Q: The target is a DUF7668 domain-containing protein from Gammaproteobacteria.

Target sequence: MIDGAESKGGEVEVPVPTVWRPTLVAIVDALVKEEELLLPKVTLQAQETWKDAQQSVRAYGANLKSLPEESWDSSVCIWYGDFWDVLIDLYTEEEGRSDIVLQVHVYEVDDGYRYEIVLVYVP

Starting minibinder: GVKVDVDVDIDGVKIKIVIDGDNRLVIVKLDNGDLVMVLVRVIDDEVMVWVTVWKRKNKDKNKAKVNVIVKDKDRDKVVKEVEVGNTKVRIKIQ

Computed backbone of the complex, before any changes:
């Protein structure tokens, strides 16, 4: 896993760095359990973002499951100059890999990373 | 606030979605199981609109979807039309 400046090629999809994975898993777990989002270093793009993500999952209509390790084989991130754009393939009990992704912007900050939730949607 | 009109035509089935307000999500489920999703966000005085159309019956990831981001920094009137296969989408931001 390459982590740092040399993987910041832009427009190139790379695997999701291992250092982000615990936080991304926790976000997915909160979606699965339909819980409020109370995680350090995790922010919302708008006040409505979490409610909207939950609504997207409900509208999709399948039973979301905890993120399996195989998601990392297909989930990607891209450097966009100011942040990493991260797309996480979500899984459901009915389908395995679903049509929906979790989109997160990851910002490099002084003491690590900030994870900004954008939406859940069908790309 | 922001007003967004979205007109979707899927195989002759016409849907009009009107969103009046900032930071809104609307999902419309059609009789045949298809979904139309419209997300409006206002971030740093920029209006962004995502429109997604997908065919739920087939679960085909390559079917007629539209992912449109329209940015309107000055809140000017913007009109965008996109046609993919048998799906036509018109987005108007006011």
């Amino acid at each position: 896993m390459i982590d740092g400046a040399e993987s910041k090629g832009g427009e190139v999809e790379v695997p999701v760095p291992t250092v982000w994975r615990p936080t991304l898993v926790a976000i997915v777990d909160a979606l699965v359990k339909e819980e409020e989002l109370l995680l350090p270093k995790v922010t919302l793009q708008a006040q409505e973002t979490w409610k909207d993500a939950q609504q997207s999952v409900r509208a999709y209509g399948a039973n979301l499951k905890s993120l399996p390790e195989e998601s990392w084989d297909s989930s990607v991130c891209i450097w966009y100059g100011d942040f990493w754009d991260v797309l996480i393939d979500l899984y459901t009990e009915e389908e395995g890999r679903s049509d929906i992704v979790l989109q997160v912007h990851v910002y490099e900050v002084d003491d690590g990373y900030r994870y900004e939730i954008v939406l859940v949607y069908v790309p | 606030g922001v007003k967004v009109d979205v007109d979707v035509d899927i195989d002759g089935v016409k849907i009009k979605i009107v969103i009046d307000g900032d930071n809104r999500l609307v999902i419309v489920k059609l009789d045949n199981g298809d979904l139309v999703m419209v997300l409006v966000r206002v971030i740093d005085d920029e209006v962004m609109v995502w429109v997604t159309v997908w065919k739920r019956k087939n679960k085909d990831k390559n079917k007629a979807k539209v992912n449109v981001i329209v940015k309107d920094k000055d809140r000017d009137k913007v009109v965008k039309e996109v046609e993919v296969g048998n799906t036509k989408v018109r987005i108007k931001i006011q």

A: The structures and binding outcomes here are all computational predictions, not experimental measurements.

Q: With the starting binder as the baseline, what do T52K and N67K do?

A: The variant ranks far lower. Binder T52 on strand 5 grazes target V122, and N67 on strand 6 rests against target P123. With two long, charged lysines there, the binder cannot be placed reliably, so the cause is unclear.

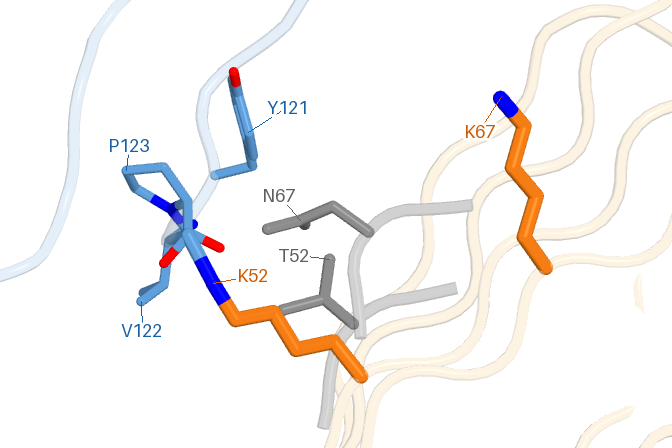
Binder T52K and N67K near target Y121, V122 and P123, with old side chains gray, new ones orange and target residues blue. Throughout, dashed lines are the polar contacts of just the one model drawn; the discussion ignores those that don't recur across predictions.

Q: What about N67K with W54Y?

A: Predicted affinity is much lower. Binder W54 on strand 5 lies against target V122, and tyrosine offers a smaller, more polar ring. The variant's placement is uncertain, and neither mutation can be blamed alone.

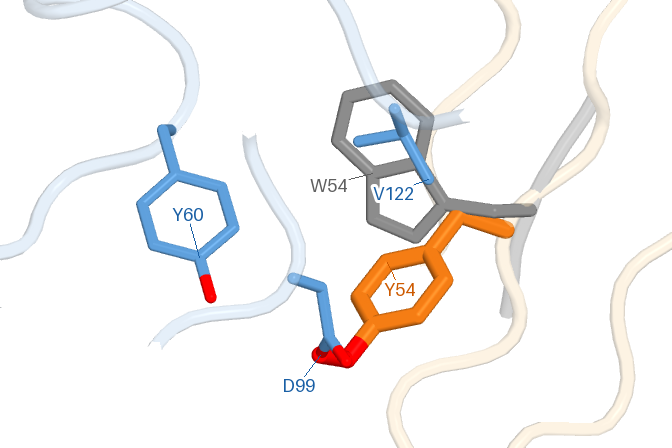
Binder W54Y with target Y60, D99 and V122.

Q: And I27V, L35P and K65T?

A: They come out far behind in the prediction, with no dependable binding arrangement. In the baseline, binder I27 and L35 meet target helix residue A59, while K65 hydrogen-bonds to the backbone of target P123. Shorter side chains may lose that reach, and proline may disrupt strand 4.

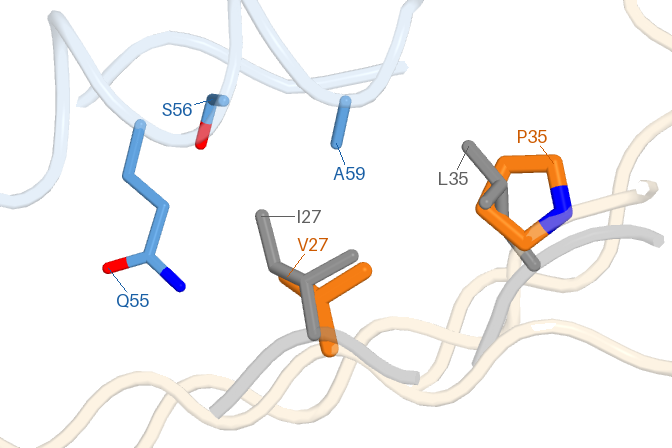
Binder I27V and L35P beside target Q55, S56 and A59.

Q: How do W50L, N62K and R75K fare?

A: This variant ranks far higher and becomes the baseline. On strand 5, binder W50 has no stable target contact, whereas L50 settles against target Y121, as does binder T52. Leucine may let the sheet fit around that ring better. Loop positions 62 and 75 have no lasting contact before or after, so W50L is the likeliest contributor, though it is not isolated.

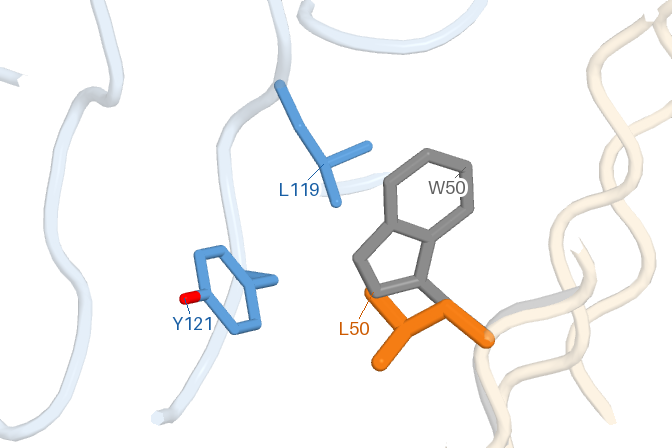
Binder W50L with target L119 and Y121.

Q: From there, what happens with L25F, L35I and N67K?

A: Predicted affinity is far lower. Binder position 25 on strand 3 still meets target D52 and Q55, and position 35 still meets target A59. Binder K67 loses the asparagine's faint contact with target Y121 and P123. These small differences do not explain so large a drop.

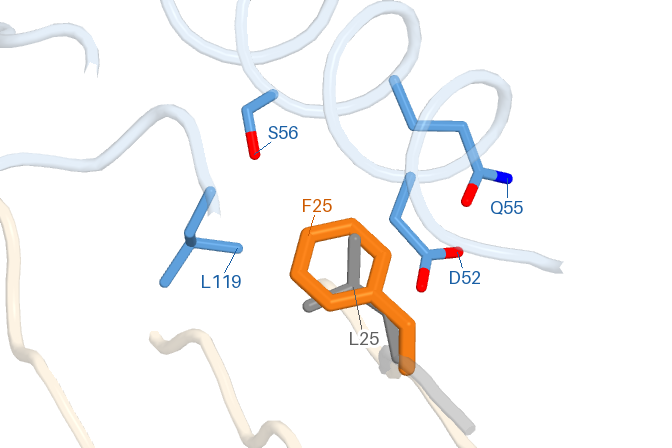
Binder L25F among target D52, Q55, S56 and L119.

Q: What about R56Q, K61R and K65E?

A: The variant ranks lower. Binder loop residue 56 loses its hydrogen bond to the backbone of target Y60, and position 65 leaves target P123. Binder R61 keeps the lysine's salt bridge to target D99 and adds one to E95, but binder T52 separates from target Y121. Removing positive charge near an acidic patch may outweigh the gains.

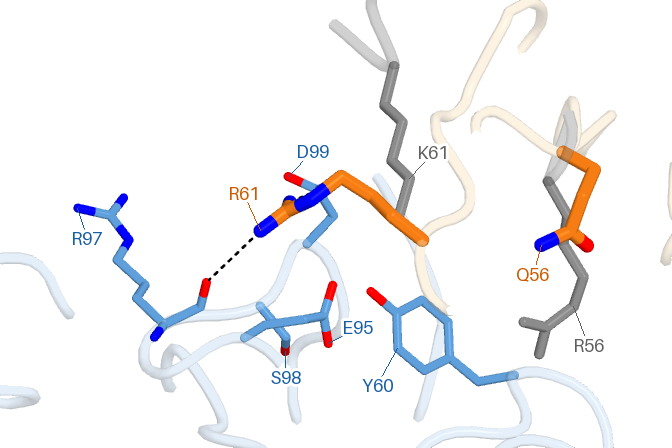
Binder K61R and R56Q near target Y60, E95 and D99, with the old binder overlaid on the new pose.

Q: And N67K together with K75R?

A: This pair comes out ahead in the prediction and is carried forward as the baseline. The binder shifts, and its K67 forms a salt bridge with target loop residue D3. Binder K59 and K63 gain bridges to target E95 and D99, respectively, while the restored R75 has no stable contact. Charge pairing plausibly helps, but N67K also appears in variants that rank far lower, so any benefit seems to depend on context.

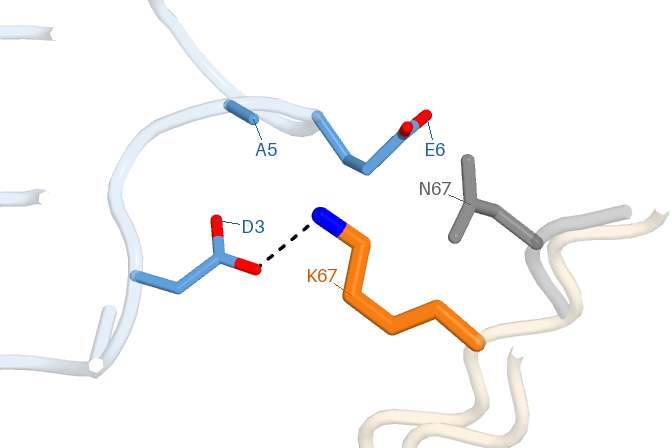
Binder N67K near target D3, A5 and E6, with the old binder overlaid on the new pose.

Q: What do L35F and R56Y do?

A: They rank far lower. Binder R56 lies along target Y60, hydrogen-bonds to its backbone and pairs with target E95; the uncharged tyrosine keeps none of this. Position 35 trades target A59 for Y60, and binder T52 loses target Y121. Both the missing arginine and the bulkier F35 could contribute.

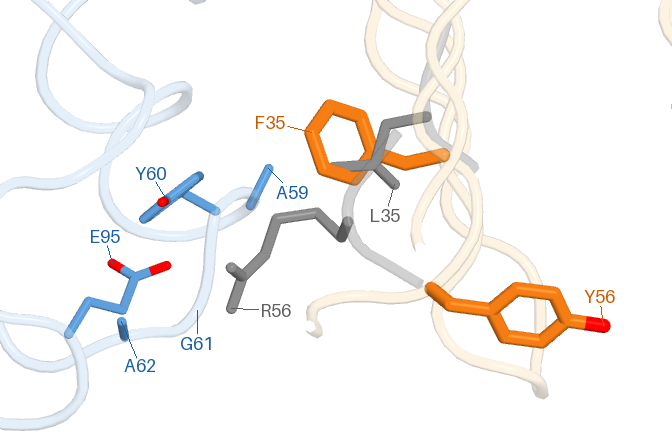
Binder R56Y and L35F with target A59, Y60 and E95.

Q: How about N23I and L25N?

A: The prediction puts them far behind and leaves the binder's position unresolved. In the baseline, binder loop residue N23 touches target A46, and L25 lies against target helix residues D52 and Q55. A polar asparagine at 25 may cover their side-chain carbons less well than leucine.

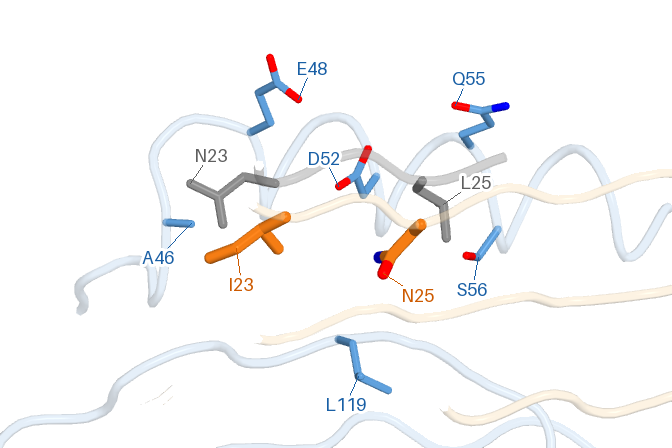
Binder L25N and N23I near target A46, D52 and Q55.

Q: What if the mutations are N23V and K67R?

A: Predicted affinity is much lower. The binder shifts, V23 loses target A46, and R67 loses the salt bridge to target D3. Binder R41 also gives up its hydrogen bond to target T49. Arginine preserves the charge at 67, so charge alone apparently does not secure the bridge.

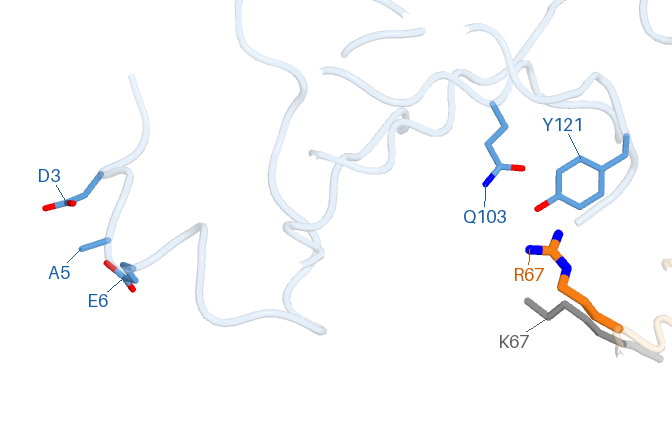
Binder K67R with target D3, E6 and Y121.

Q: And L25F, L50W and W54Y?

A: That combination ranks far lower. The binder repositions, with F25 reaching target L119 and Y121, W50 leaving target Y121 for I2, and Y54 hydrogen-bonding to target D99. Binder W54 spans target S56, A59, Y60, Y121 and V122, and of these the tyrosine keeps only V122. The new contacts seem a poor exchange for that broad fit.

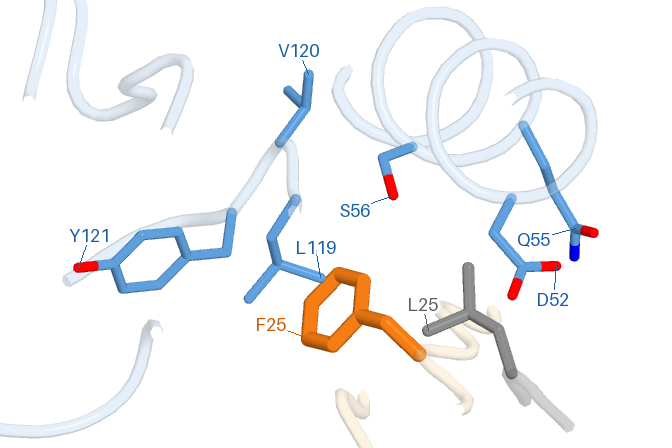
Binder L25F with target D52, Q55, L119 and Y121.

Q: How does W54Y fare alongside K67R?

A: It comes out behind in the prediction. Binder Y54 retains target Y60 and V122 and hydrogen-bonds to D99, but loses S56, A59 and Y121. The salt bridges from binder 67 to target D3 and from binder K63 to target D99 also disappear. The added hydrogen bonding apparently fails to compensate.

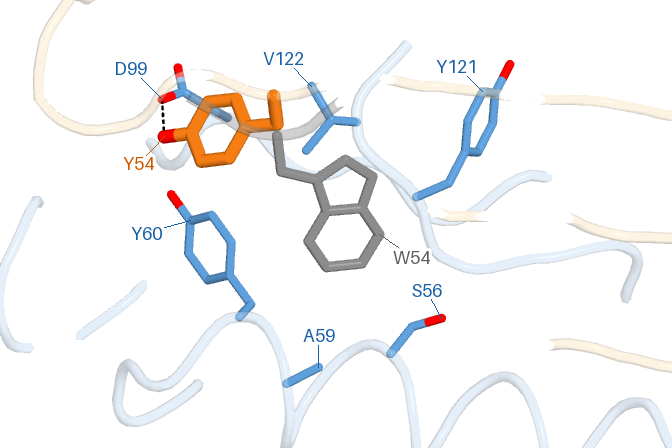
Binder W54Y among target Y60, D99, Y121 and V122.

Q: What about R24V, R41K and I43V?

A: Predicted affinity is far lower, and the modeled complex is unreliable. On baseline strand 4, R41 hydrogen-bonds to target T49 and pairs with target D52, while I43 touches target Q45. Lysine may be unable to reproduce the bonding of arginine's forked tip. Binder R24 has no lasting target contact to lose.

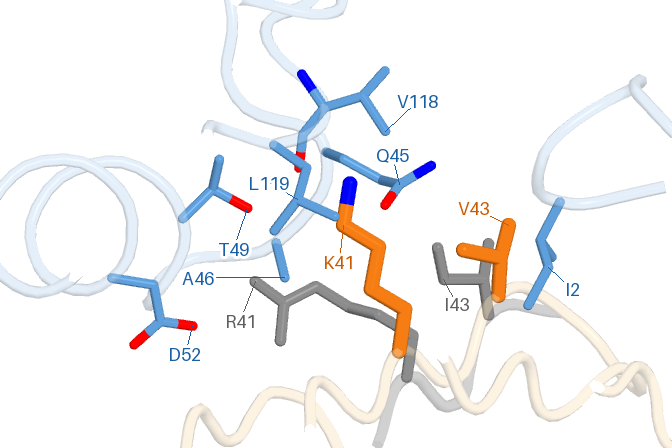
Binder R41K and I43V near target Q45, T49 and D52, with the variant overlaid on the earlier pose.

Q: And E46I with W54Y?

A: The variant ranks far lower, with no clear docking arrangement. Binder E46 on strand 5 only brushes target M1 and I2, whereas W54 makes broad contact. That makes the smaller ring a suspect, without excluding E46I.

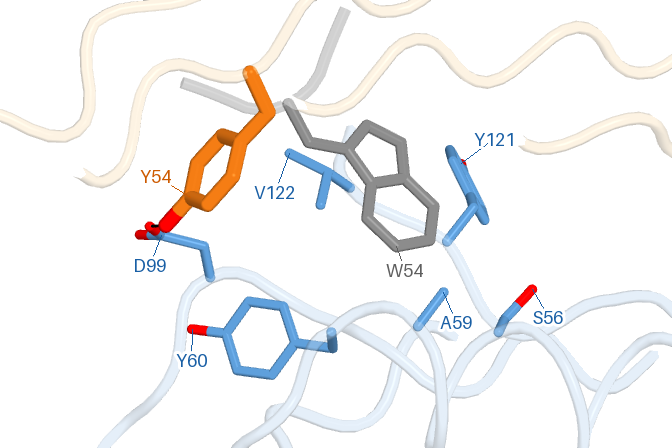
Binder W54Y beside target S56, A59, Y60 and V122.

Q: What do L35I and T52F do?

A: They fall far behind in the prediction. Binder I35 only skims target A59, and although F52 keeps contact with target Y121, the binder shifts and L50 loses that ring. Phenylalanine may crowd its neighbor, while isoleucine's branching near the backbone may fit the helix less well.

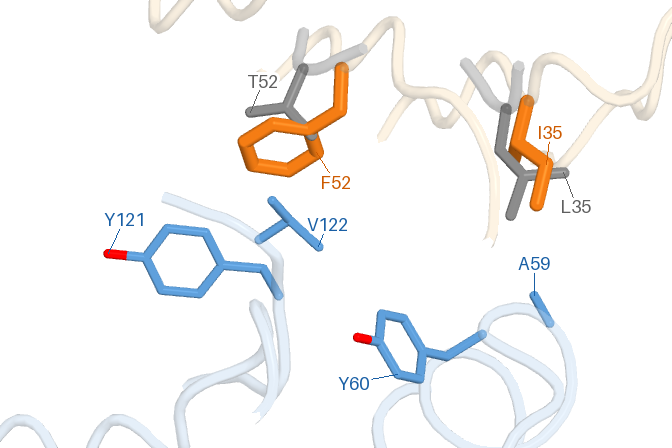
Binder T52F and L35I with target A59, Y60, Y121 and V122.

Q: How about E46K, L50W and W54Y?

A: Predicted affinity is much lower. These strand 5 mutations reverse a charge near target M1 and I2 and replace the leucine and tryptophan that meet target Y121. Disturbed packing is plausible, but the variant's placement is too uncertain to tell.

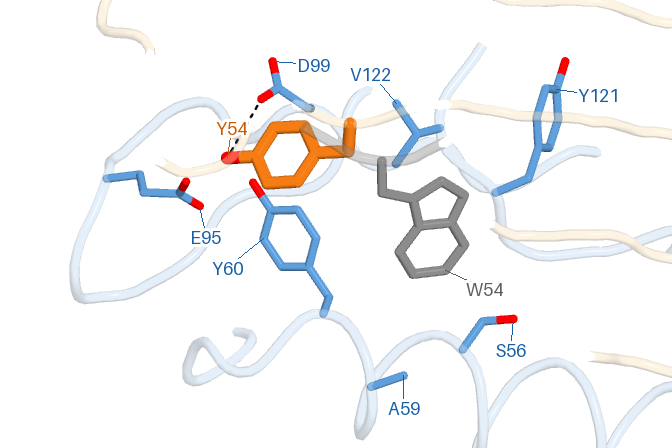
Binder W54Y near target Y60, E95, D99 and Y121.

Q: And D22L, I27Y and R56P?

A: This variant ranks lower. Binder Y27 keeps the contacts with target Q55, S56 and A59 and adds a hydrogen bond to S56, while loop position 22 stays unengaged. Binder P56 loses target Y60 and E95, and binder W54 leaves target S56 and Y121 for D99. Losing the arginine may cost more than the tyrosine adds.

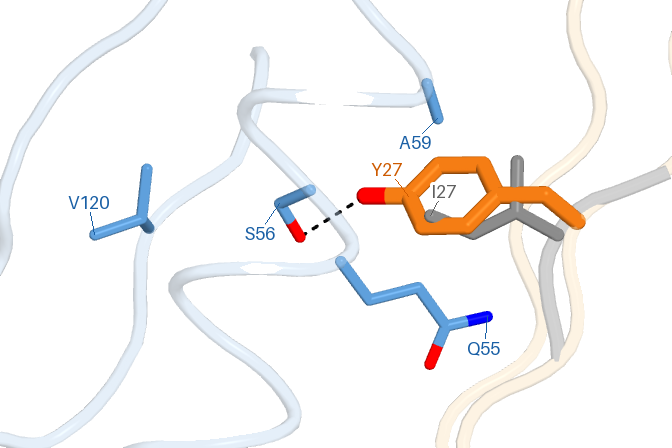
Binder I27Y with target Q55, S56 and A59.

Q: Which design ranks highest overall?

A: The baseline carrying W50L, N62K and N67K, with R75 restored, comes out far ahead of the start in the prediction, and its interface is modeled with confidence.

Its sequence: GVKVDVDVDIDGVKIKIVIDGDNRLVIVKLDNGDLVMVLVRVIDDEVMVLVTVWKRKNKDKKKAKVKVIVKDKDRDKVVKEVEVGNTKVRIKIQ

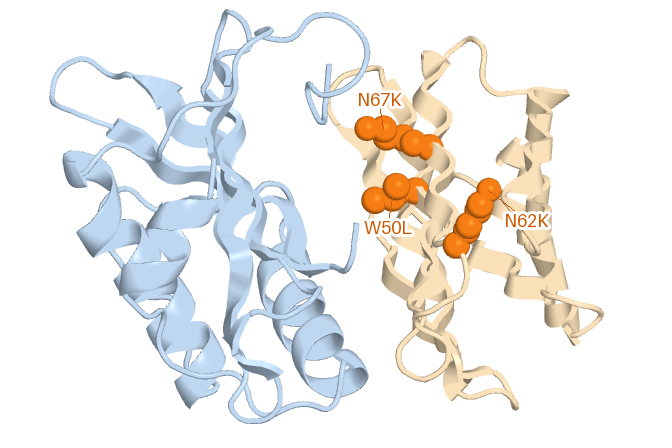
The whole final complex, with the target pale blue, the binder pale orange and side chains that differ from the start as orange spheres.

Q: What does this target want from a binder?

A: The predictions favor a mostly nonpolar sheet with side chains of moderate size. Binder L25, I27 and L35 cover the target helix from D52 to A59, L39 meets target L119, and binder M37, L50 and the small T52 gather around target Y121. A large ring suits position 54, where tryptophan spans that helix and target Y121 and V122.

Around this core, they favor positive side chains that reach the target's acids: binder R41 for D52, R56 and K59 for E95, K59 and K63 for D99, and lysine at 67 for D3.

They disfavor variants with aromatic bulk at binder 25, 35, 50 or 52, tyrosine at 54, arginine at 67, proline at 35, or a replacement for R41 or R56. Because every variant combines mutations, these preferences for individual positions remain inferences.